# Reshaping a minibinder's interface with a DUF6924 protein

The starting design was a 64-residue minibinder with three helices, modelled against a bacterial DUF6924 domain-containing protein.

Target sequence: MSELPATHCVPVVRADFSDDQFWAQLKEEITSPTEEGFLANVEFVEDRTLEGLEEAVIVAGFPRAYPYHYRHPVLFVVDSVTVSSAERPLLVVNLNEWDPSRPFRAVPRQVQSIENNLSIANMDFFEFARSVDADGVFRGF

Starting binder sequence: MSEEERFRAKRRARLERLKALVLIGLAGADNPEALKPYGIARPSPAKLERSLRRIERQIEEVSR

The two are predicted to dock like this:
């Protein structure tokens, strides 16, 4: 696996390459602007060497330090569960060392809210993780 | 433009977008329904004020 580049926005990582049309449609949904034109601050990472890798391995592939003491608070993974499930739940991975929360699933329409609130530190990862539905999927508050 | 200059410019642009979002959250903290289109849930003025100071410091650092 090649070292992954520093990203300027929160990474949404492609980890399943079985369906390019699915991927294109998912990217369109995630990046669709609101009427006010505001978006999730995300960046798509499409390195084929990531196919089928577990989130811990994917995380280890990104730079450990960014200039100016910057770190992304979260990473999203689009994997075989996302591709094979009707609601297309992305894996949401905590990148803050102080939060022990395990990854959770979130529907694509929630990517903007998760990214925005974590990036401005209005909420913490565990607040989303504890708000998942009974099936482990976050669909909103 | 050098690679470092491109990285700094993109980082500053993202920080400016985050600052705008924080300011929107602060302005609408007592009317959370107005914040839904921006994806801000459960506004916390204390957290947002701390975030504003951090983001402003980061903008200053990347602008040197």
């Amino acid at each position: 696996m090649s070292e992954l580049p520093a990203t300027h926005c929160v990474p949404v990582v492609r980890a399943d390459f079985s369906d390019d049309q699915f991927w294109a449609q998912l990217k369109e949904e995630i990046t669709s602007p609101t009427e006010e034109g505001f978006l999730a601050n995300v960046e798509f990472v499409e390195d084929r060497t990531l196919e089928g890798l577990e989130e811990a391995v994917i995380v280890a592939g990104f730079p450990r330090a960014y200039p100016y003491h910057y770190r992304h608070p979260v990473l999203f993974v689009v994997d075989s569960v996302t591709v094979s499930s009707a609601e297309r739940p992305l894996l949401v991975v905590n990148l803050n060392e102080w939060d022990p929360s395990r990854p959770f699933r979130a529907v694509p329409r929630q990517v903007q809210s998760i990214e925005n609130n974590l990036s401005i530190a209005n909420m913490d990862f565990f607040e989303f993780a504890r708000s998942v539905d009974a099936d482990g999927v976050f669909r909103g508050f | 433009m050098s690679e470092e200059e491109r990285f700094r410019a993109k980082r500053r642009a993202r920080l400016e977008r985050l600052k705008a979002l924080v300011l929107i959250g602060l302005a609408g903290a007592d009317n959370p329904e107005a914040l839904k289109p921006y994806g801000i849930a459960r506004p916390s003025p204390a957290k947002l004020e701390r975030s504003l100071r951090r983001i402003e410091r980061q903008i200053e650092e990347v602008s040197r």

The binder's first helix ran from the target's loop residues His8, Tyr68 and Tyr70 to a hydrophobic patch around Phe38 and Ile120. Its second helix met target Glu36, and the following loop made backbone hydrogen bonds to target Ser113, Asn117 and Asn122. The third helix led back past target Asp124 and Ile120 to Tyr68.

All structures and outcomes here were computed predictions, not laboratory measurements. Each design was made from the baseline, meaning the best design up to that point, and compared with it. Replacements always refer to the binder.

## 1. Arg14→Glu

In the first helix, Arg14 lay against target Cys9 and Tyr70, hydrogen-bonded to Tyr70 and Ser119, and formed a salt bridge with Glu115. Reversing its charge was predicted to be harmless but no improvement, so the baseline stood. Glu14 touched target Cys9 and Asn41 and sat near the like-charged Glu115, suggesting that the arginine's polar bonds brought little net benefit.

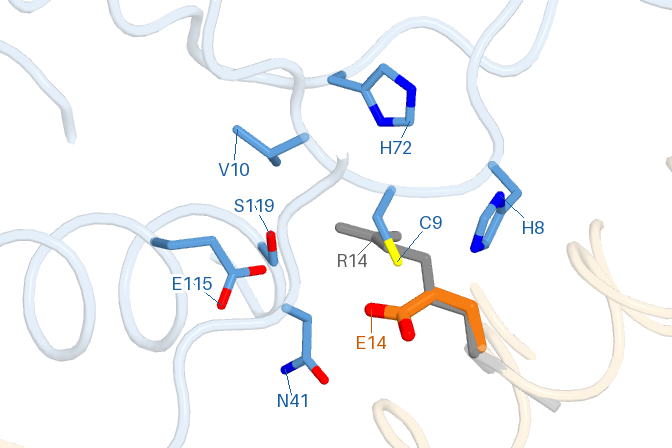
Arg14→Glu near target Cys9, Asn41, Glu115 and Ser119, with the old side chain gray, the new one orange and target residues blue. Throughout, dashed lines are the polar contacts of just the one model drawn; the text goes by what most predictions agree on, which may be fewer bonds.

## 2. Ala41→Phe

Ala41, in the binder's loop, touched target Phe141 while its backbone hydrogen-bonded to Asn117 and Asn122. Phenylalanine was predicted to boost binding greatly, and this design became the baseline. The backbone bonds remained, and the ring nestled among target Ser113, Met123, Phe128 and Phe141. It probably filled a largely hydrophobic pocket that a methyl group had left open.

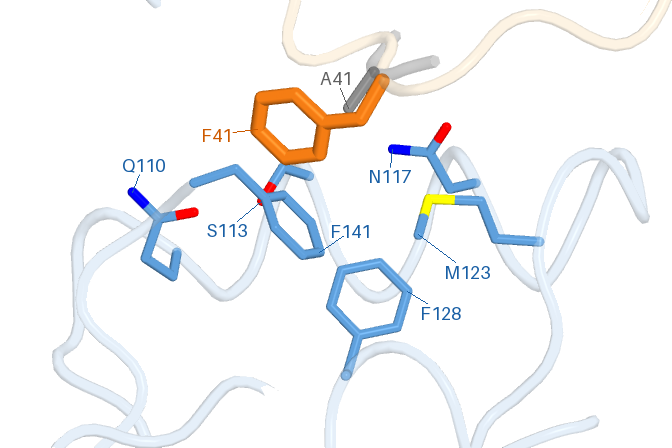
Ala41→Phe beside target Ser113, Met123, Phe128 and Phe141.

## 3. Ser51→Asn

From the third helix, Ser51 hydrogen-bonded to the backbone of target Ile120. Asparagine brought a large predicted loss and was discarded. The binder could no longer be placed reliably, leaving no new contacts to interpret. Perhaps a longer amide could not fit where the small hydroxyl had approached the target's main chain.

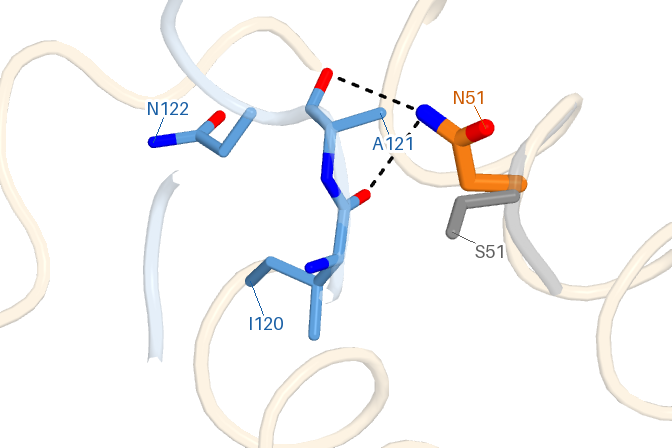
Ser51→Asn with target Ile120, Ala121 and Asn122.

## 4. Arg8→Asn/Arg42→Glu

Arg8 in the first helix leaned on target Tyr68 and hydrogen-bonded to it, while the binder's loop residue Arg42 paired with target Glu127 and touched Phe141. The calculation strongly disfavored the combination, and neither replacement was kept.

Asn8 preserved the contacts with target Tyr68, whereas Glu42 lost the arginine's partners and only grazed target Asn122. An acid near target Glu127 is a plausible cause, although neither replacement was tested alone.

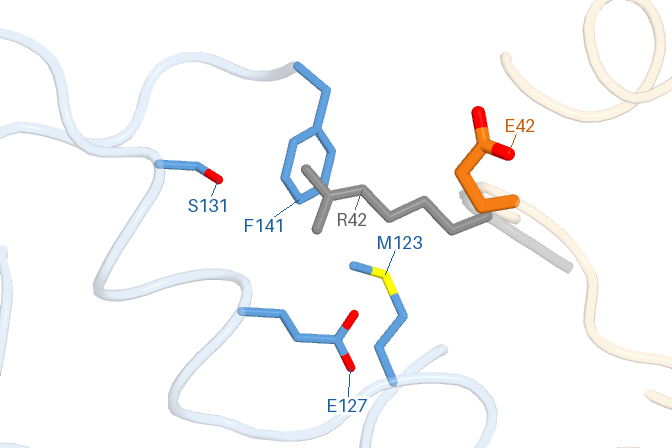
Arg42→Glu near target Met123, Glu127 and Phe141.

## 5. Lys47→Gln/Val62→Ile

In the third helix, Lys47 formed a salt bridge with target Asp124, and Val62 rested on target Tyr68. This pair of replacements was expected to hurt badly and was dropped. No dependable binding arrangement emerged. Neutral glutamine cannot form the salt bridge, but that effect could not be separated from the extra bulk of isoleucine.

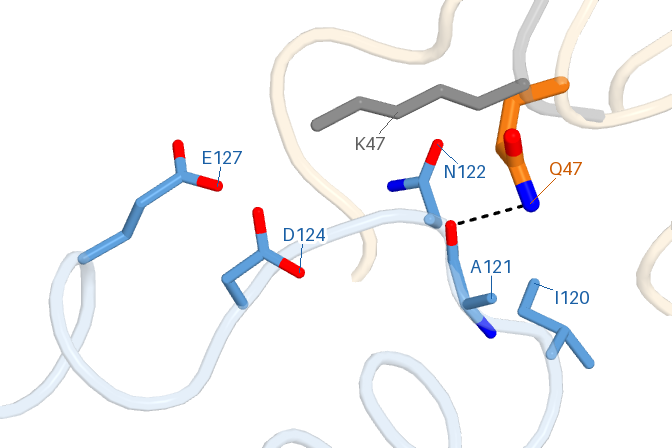
Lys47→Gln near target Asn122, Asp124 and Glu127.

## 6. Phe41→Ile

The binder's Phe41 sat among target Ser113, Met123, Phe128 and Phe141. Isoleucine was predicted to diminish binding sharply, so phenylalanine stayed. The binder's placement became too uncertain to describe. Hydrophobicity alone was apparently insufficient, perhaps because a shorter, branched side chain cannot fill the space of a flat ring.

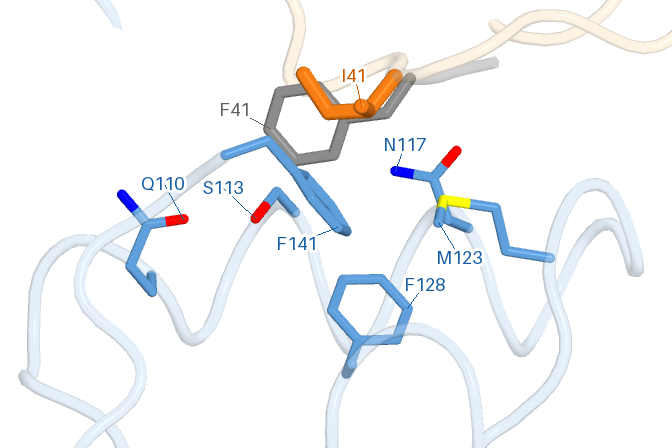
Phe41→Ile among target Ser113, Met123, Phe128 and Phe141.

## 7. Val62→Tyr

Near the binder's C-terminus, Val62 touched target Tyr68. Tyrosine made no appreciable predicted difference and was not adopted. It found no stable partner, and the binder lost the packing of Phe7 on target Pro67 and of Arg8 on target Tyr68. The valine's contact therefore seemed dispensable.

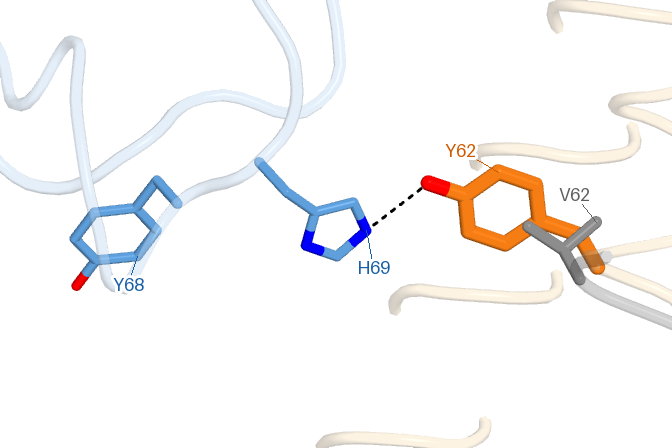
Val62→Tyr beside target Tyr68 and His69.

## 8. Phe7→Trp/Lys10→Leu

Early in the first helix, Phe7 contacted target His8, Pro67 and Tyr68, and the binder's Lys10 also lay against that histidine. Together the replacements were predicted to be helpful, and both entered the baseline.

Trp7 kept the old partners and also reached target Ala6, Thr7 and Tyr66, while Leu10 stayed on target His8. The broader ring may have covered more surface, and leucine may have offered similar packing without a charge, but their separate contributions remained unknown.

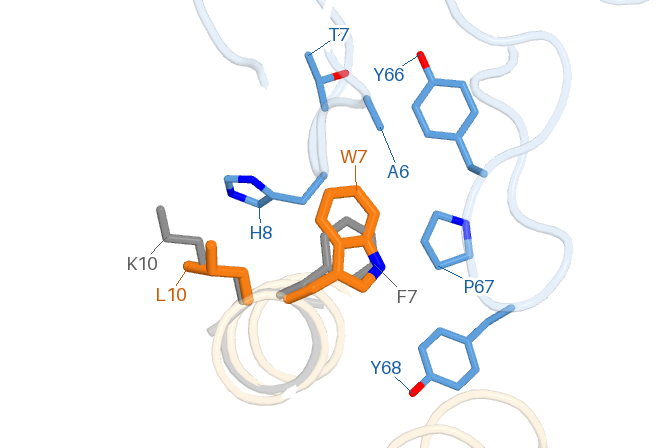
Phe7→Trp/Lys10→Leu with target Ala6, Thr7, His8, Tyr66, Pro67 and Tyr68.

## 9. Arg14→Phe

In this baseline, the binder's Arg14 touched target Cys9, Asn41 and Tyr70 and made polar bonds to Tyr70, Glu115 and Ser119. The calculation rated phenylalanine about equal, so arginine remained. Phe14 kept the packing and gave up the polar bonds. Nonpolar contact may have made up for whatever those bonds had supplied.

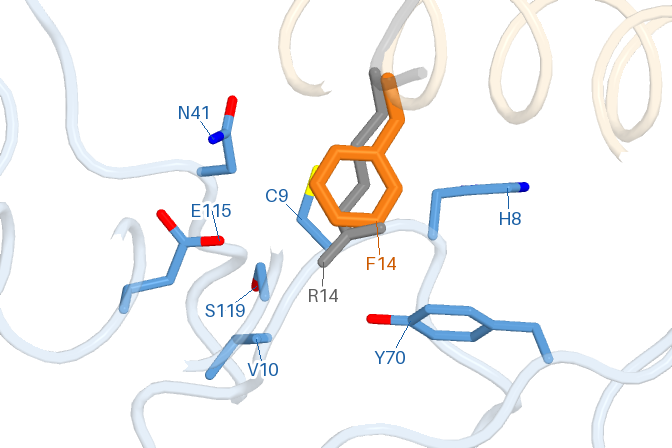
Arg14→Phe near target Cys9, Asn41, Tyr70 and Glu115.

## 10. Arg54→Tyr

Arg54, in the third helix, only brushed target Ser119, Ile120 and Ala121. Its replacement was predicted to be harmless, with no gain to carry forward. Tyr54 made no lasting contact with the target, consistent with a position at the margin of the interface.

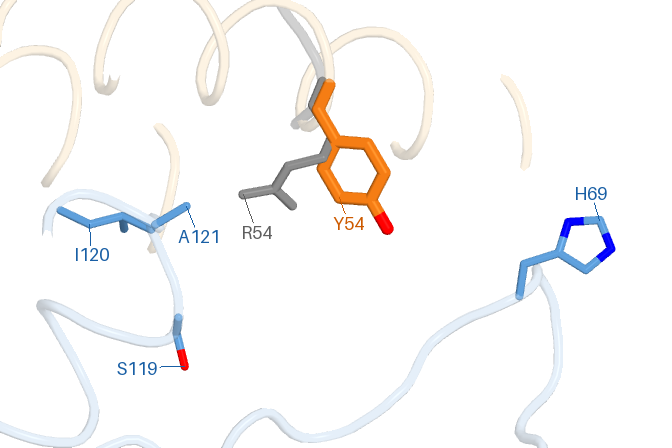
Arg54→Tyr near target His69, Ser119, Ile120 and Ala121.

## 11. Gly39→Phe

The backbone of Gly39, in the binder's loop, hydrogen-bonded to target Asn117. Phenylalanine was predicted to be very harmful and was rejected.

The bond survived and the ring met target Gln112 and Ser113, though the binder's Trp7 lost touch with target Tyr66. These contacts hardly explain so large a loss. Glycine permits backbone angles that strain other residues, and the loop may have needed that freedom.

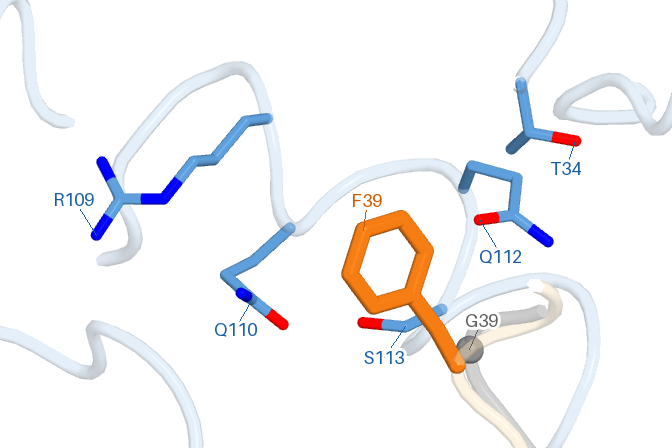
Gly39→Phe near target Thr34, Gln112 and Ser113.

## 12. Ile24→Glu

Ile24 in the first helix rested against target Phe38. Glutamate produced a large predicted loss, leaving the baseline unchanged. Glu24 scarcely reached the ring, and the binder shifted. Its Trp7 left target Tyr66, its Phe41 lost the bond to target Asn117, and its Arg42 lost the salt bridge to target Glu127. Putting a charge at a hydrophobic contact probably unsettled these distant interactions.

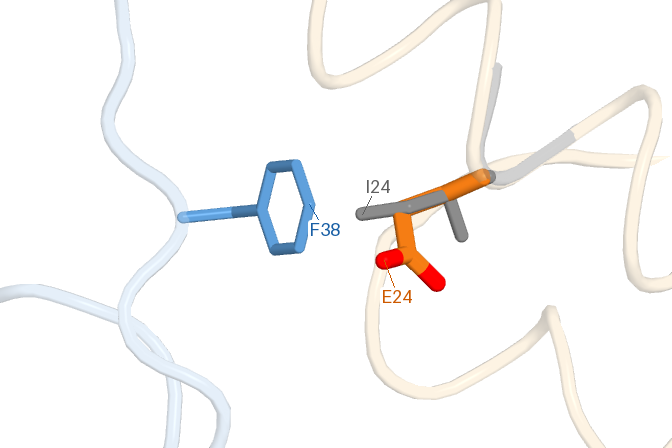
Ile24→Glu beside target Phe38.

## 13. Arg11→Phe

Arg11, also in the first helix, lay against target Tyr70 without forming a salt bridge. The calculation favored phenylalanine, which joined the baseline.

Phe11 contacted target His8, Tyr68 and Tyr70, an aromatic cluster that likely suited a ring better than a flexible, charged chain. Nearby, the binder's Trp7 traded packing on target Ala6 and Tyr66 for a hydrogen bond to the Ala6 backbone, and its Arg14 gained one to the backbone of target His8.

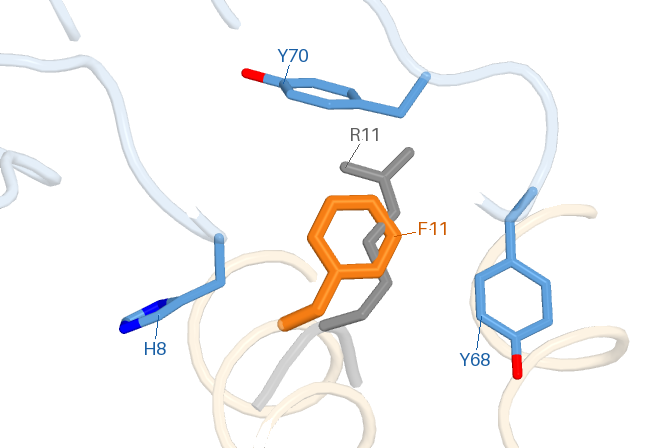
Arg11→Phe with target His8, Tyr68 and Tyr70.

## 14. Val22→Arg

Val22 in the first helix touched target Ile120, as did the binder's Leu18, Leu21 and Leu48. Arginine was expected to hurt severely and was not retained. The calculation could not settle on a trustworthy complex. A long, charged side chain probably fitted poorly into this hydrophobic cluster.

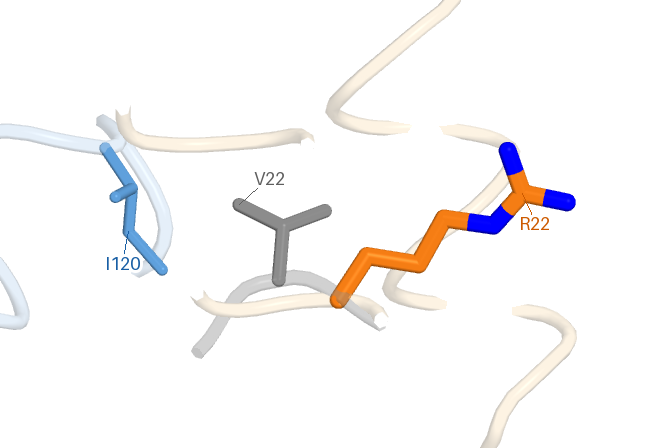
Val22→Arg beside target Ile120.

## 15. Trp7→Asp

The binder's Trp7 spread over target Thr7, His8, Pro67 and Tyr68 and hydrogen-bonded to the backbone of Ala6. Aspartate was predicted to diminish binding, so tryptophan stayed. Asp7 touched only target His8, to which it hydrogen-bonded. New contacts elsewhere, including the binder's Phe11 on target Pro67, apparently did not make up for the missing ring.

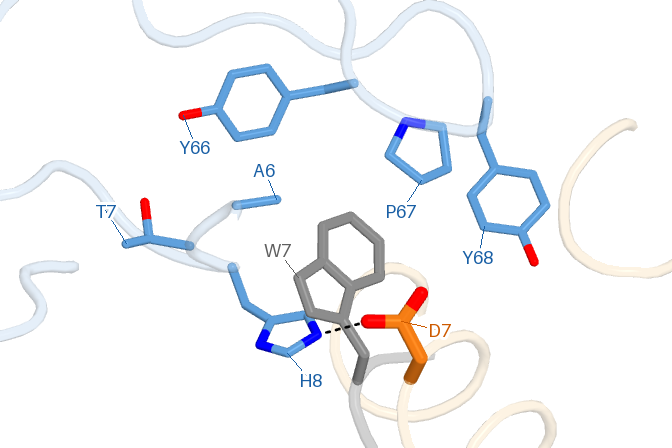
Trp7→Asp near target Ala6, Thr7, His8, Pro67 and Tyr68.

## 16. Pro43→Asp

Pro43, in the binder's loop, made only glancing contact with target Asn122. Aspartate was strongly disfavored by the calculation and set aside.

Asp43 sat close to the negatively charged target Glu127. Along the binder's loop, Phe41 lost target Phe128, Arg42 lost target Phe141, and Ser44 lost its backbone bond to target Asn122. Charge repulsion, the loss of proline's rigidity, or both may have disturbed the loop.

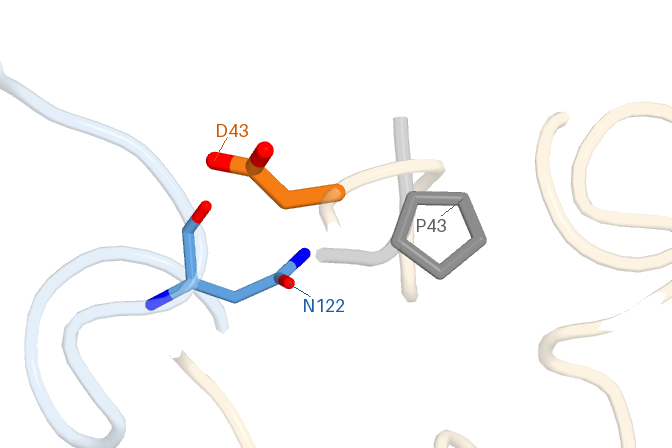
Pro43→Asp beside target Asn122.

## 17. Phe41→Leu

The binder's Phe41 still occupied the site lined by target Ser113, Met123, Phe128 and Phe141. Leucine was predicted to be very harmful and was not kept. It retained the backbone bonds and touched target Asn117, Met123 and Phe141, but missed Ser113 and Phe128. Taken with alanine and isoleucine, this suggested that the pocket needed the ring's reach and shape.

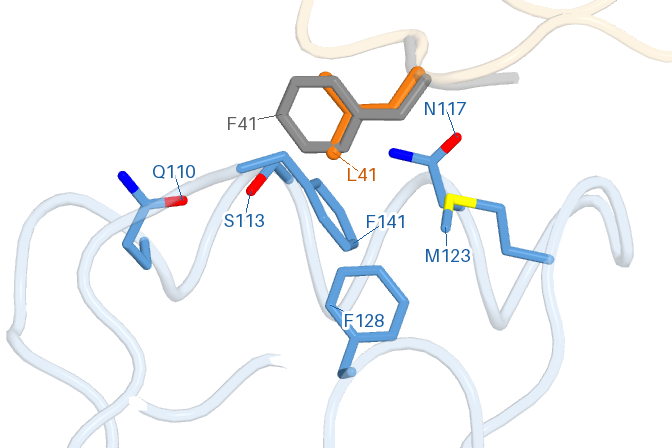
Phe41→Leu among target Ser113, Asn117, Met123, Phe128 and Phe141.

## 18. Pro37→Ile

Pro37 in the second helix lay against target Glu36. Isoleucine was expected neither to help nor to hurt, and the baseline stood. Ile37 made the same contact, although the binder's Tyr38 lost a backbone hydrogen bond to target Gln112. Either nonpolar side chain seemed adequate here.

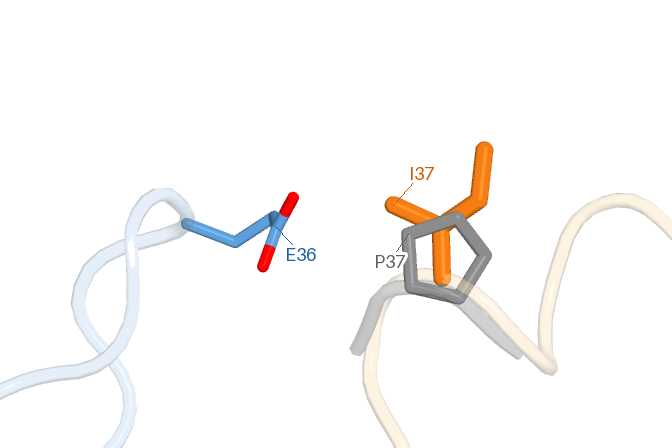
Pro37→Ile beside target Glu36.

## 19. Arg14→Phe

The binder's Arg14 still touched target Cys9, Asn41 and Tyr70, with polar bonds to Tyr70, Glu115, Ser119 and the His8 backbone. Phenylalanine gave a predicted gain and was carried forward.

Phe14 kept only the packing, as in design 9, and the binder's Gln58 gained a hydrogen bond to the backbone of target Tyr68. The sole sequence difference from that earlier, neutral design was Phe11, about one helical turn away. The neighboring rings may have formed a continuous nonpolar surface against target Tyr70, which would explain why the replacement's value depended on its setting.

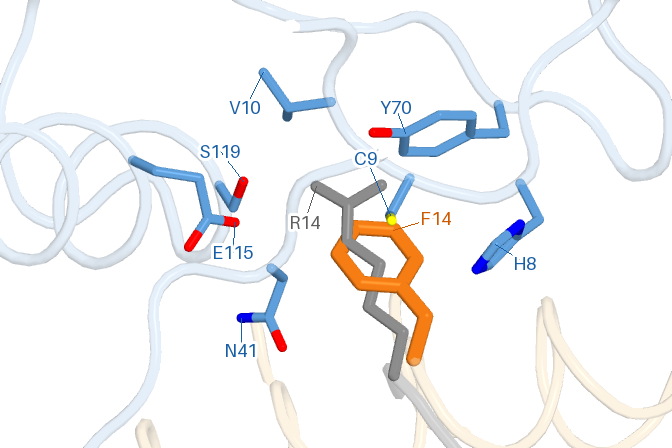
Arg14→Phe with target His8, Cys9, Asn41 and Tyr70.

## The resulting binder and what the target wants

Design 19 was the best overall, a large predicted gain over the start with a confidently modelled interface. It carried Phe7→Trp/Lys10→Leu/Arg11→Phe/Arg14→Phe/Ala41→Phe.

Final binder sequence: MSEEERWRALFRAFLERLKALVLIGLAGADNPEALKPYGIFRPSPAKLERSLRRIERQIEEVSR

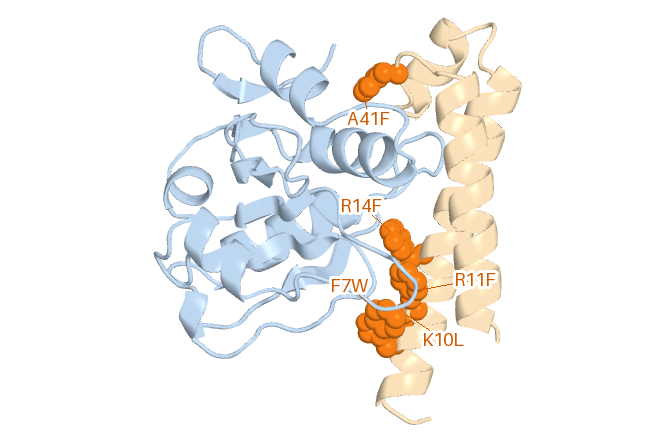
The whole final complex, with the target pale blue, the binder pale orange and the side chains that differ from the start as orange spheres.

The predictions favored aromatic side chains in two regions. One was binder position 41, where phenylalanine reached target Met123, Phe128 and Phe141 and far outperformed alanine, isoleucine and leucine. The other was the first helix, facing target His8, Tyr68 and Tyr70. There they favored Trp7 together with Leu10, then Phe11, and Phe14 once Phe11 was present.

Between these regions, the predictions favored keeping the binder's nonpolar Val22 and Ile24 against target Ile120 and Phe38, its small Ser51 against the target backbone, and Gly39 and Pro43 in its loop. Positive charges at binder positions 42 and 47, facing target Glu127 and Asp124, also looked worth keeping, though that evidence came only from paired replacements. Binder positions 37, 54 and 62 tolerated the single replacements tried without gaining from them.

The calculations argued against charges in the hydrophobic center, acids in the loop near target Glu127, extra bulk at binder positions 39 and 51, and removal of the ring at position 7 or 41.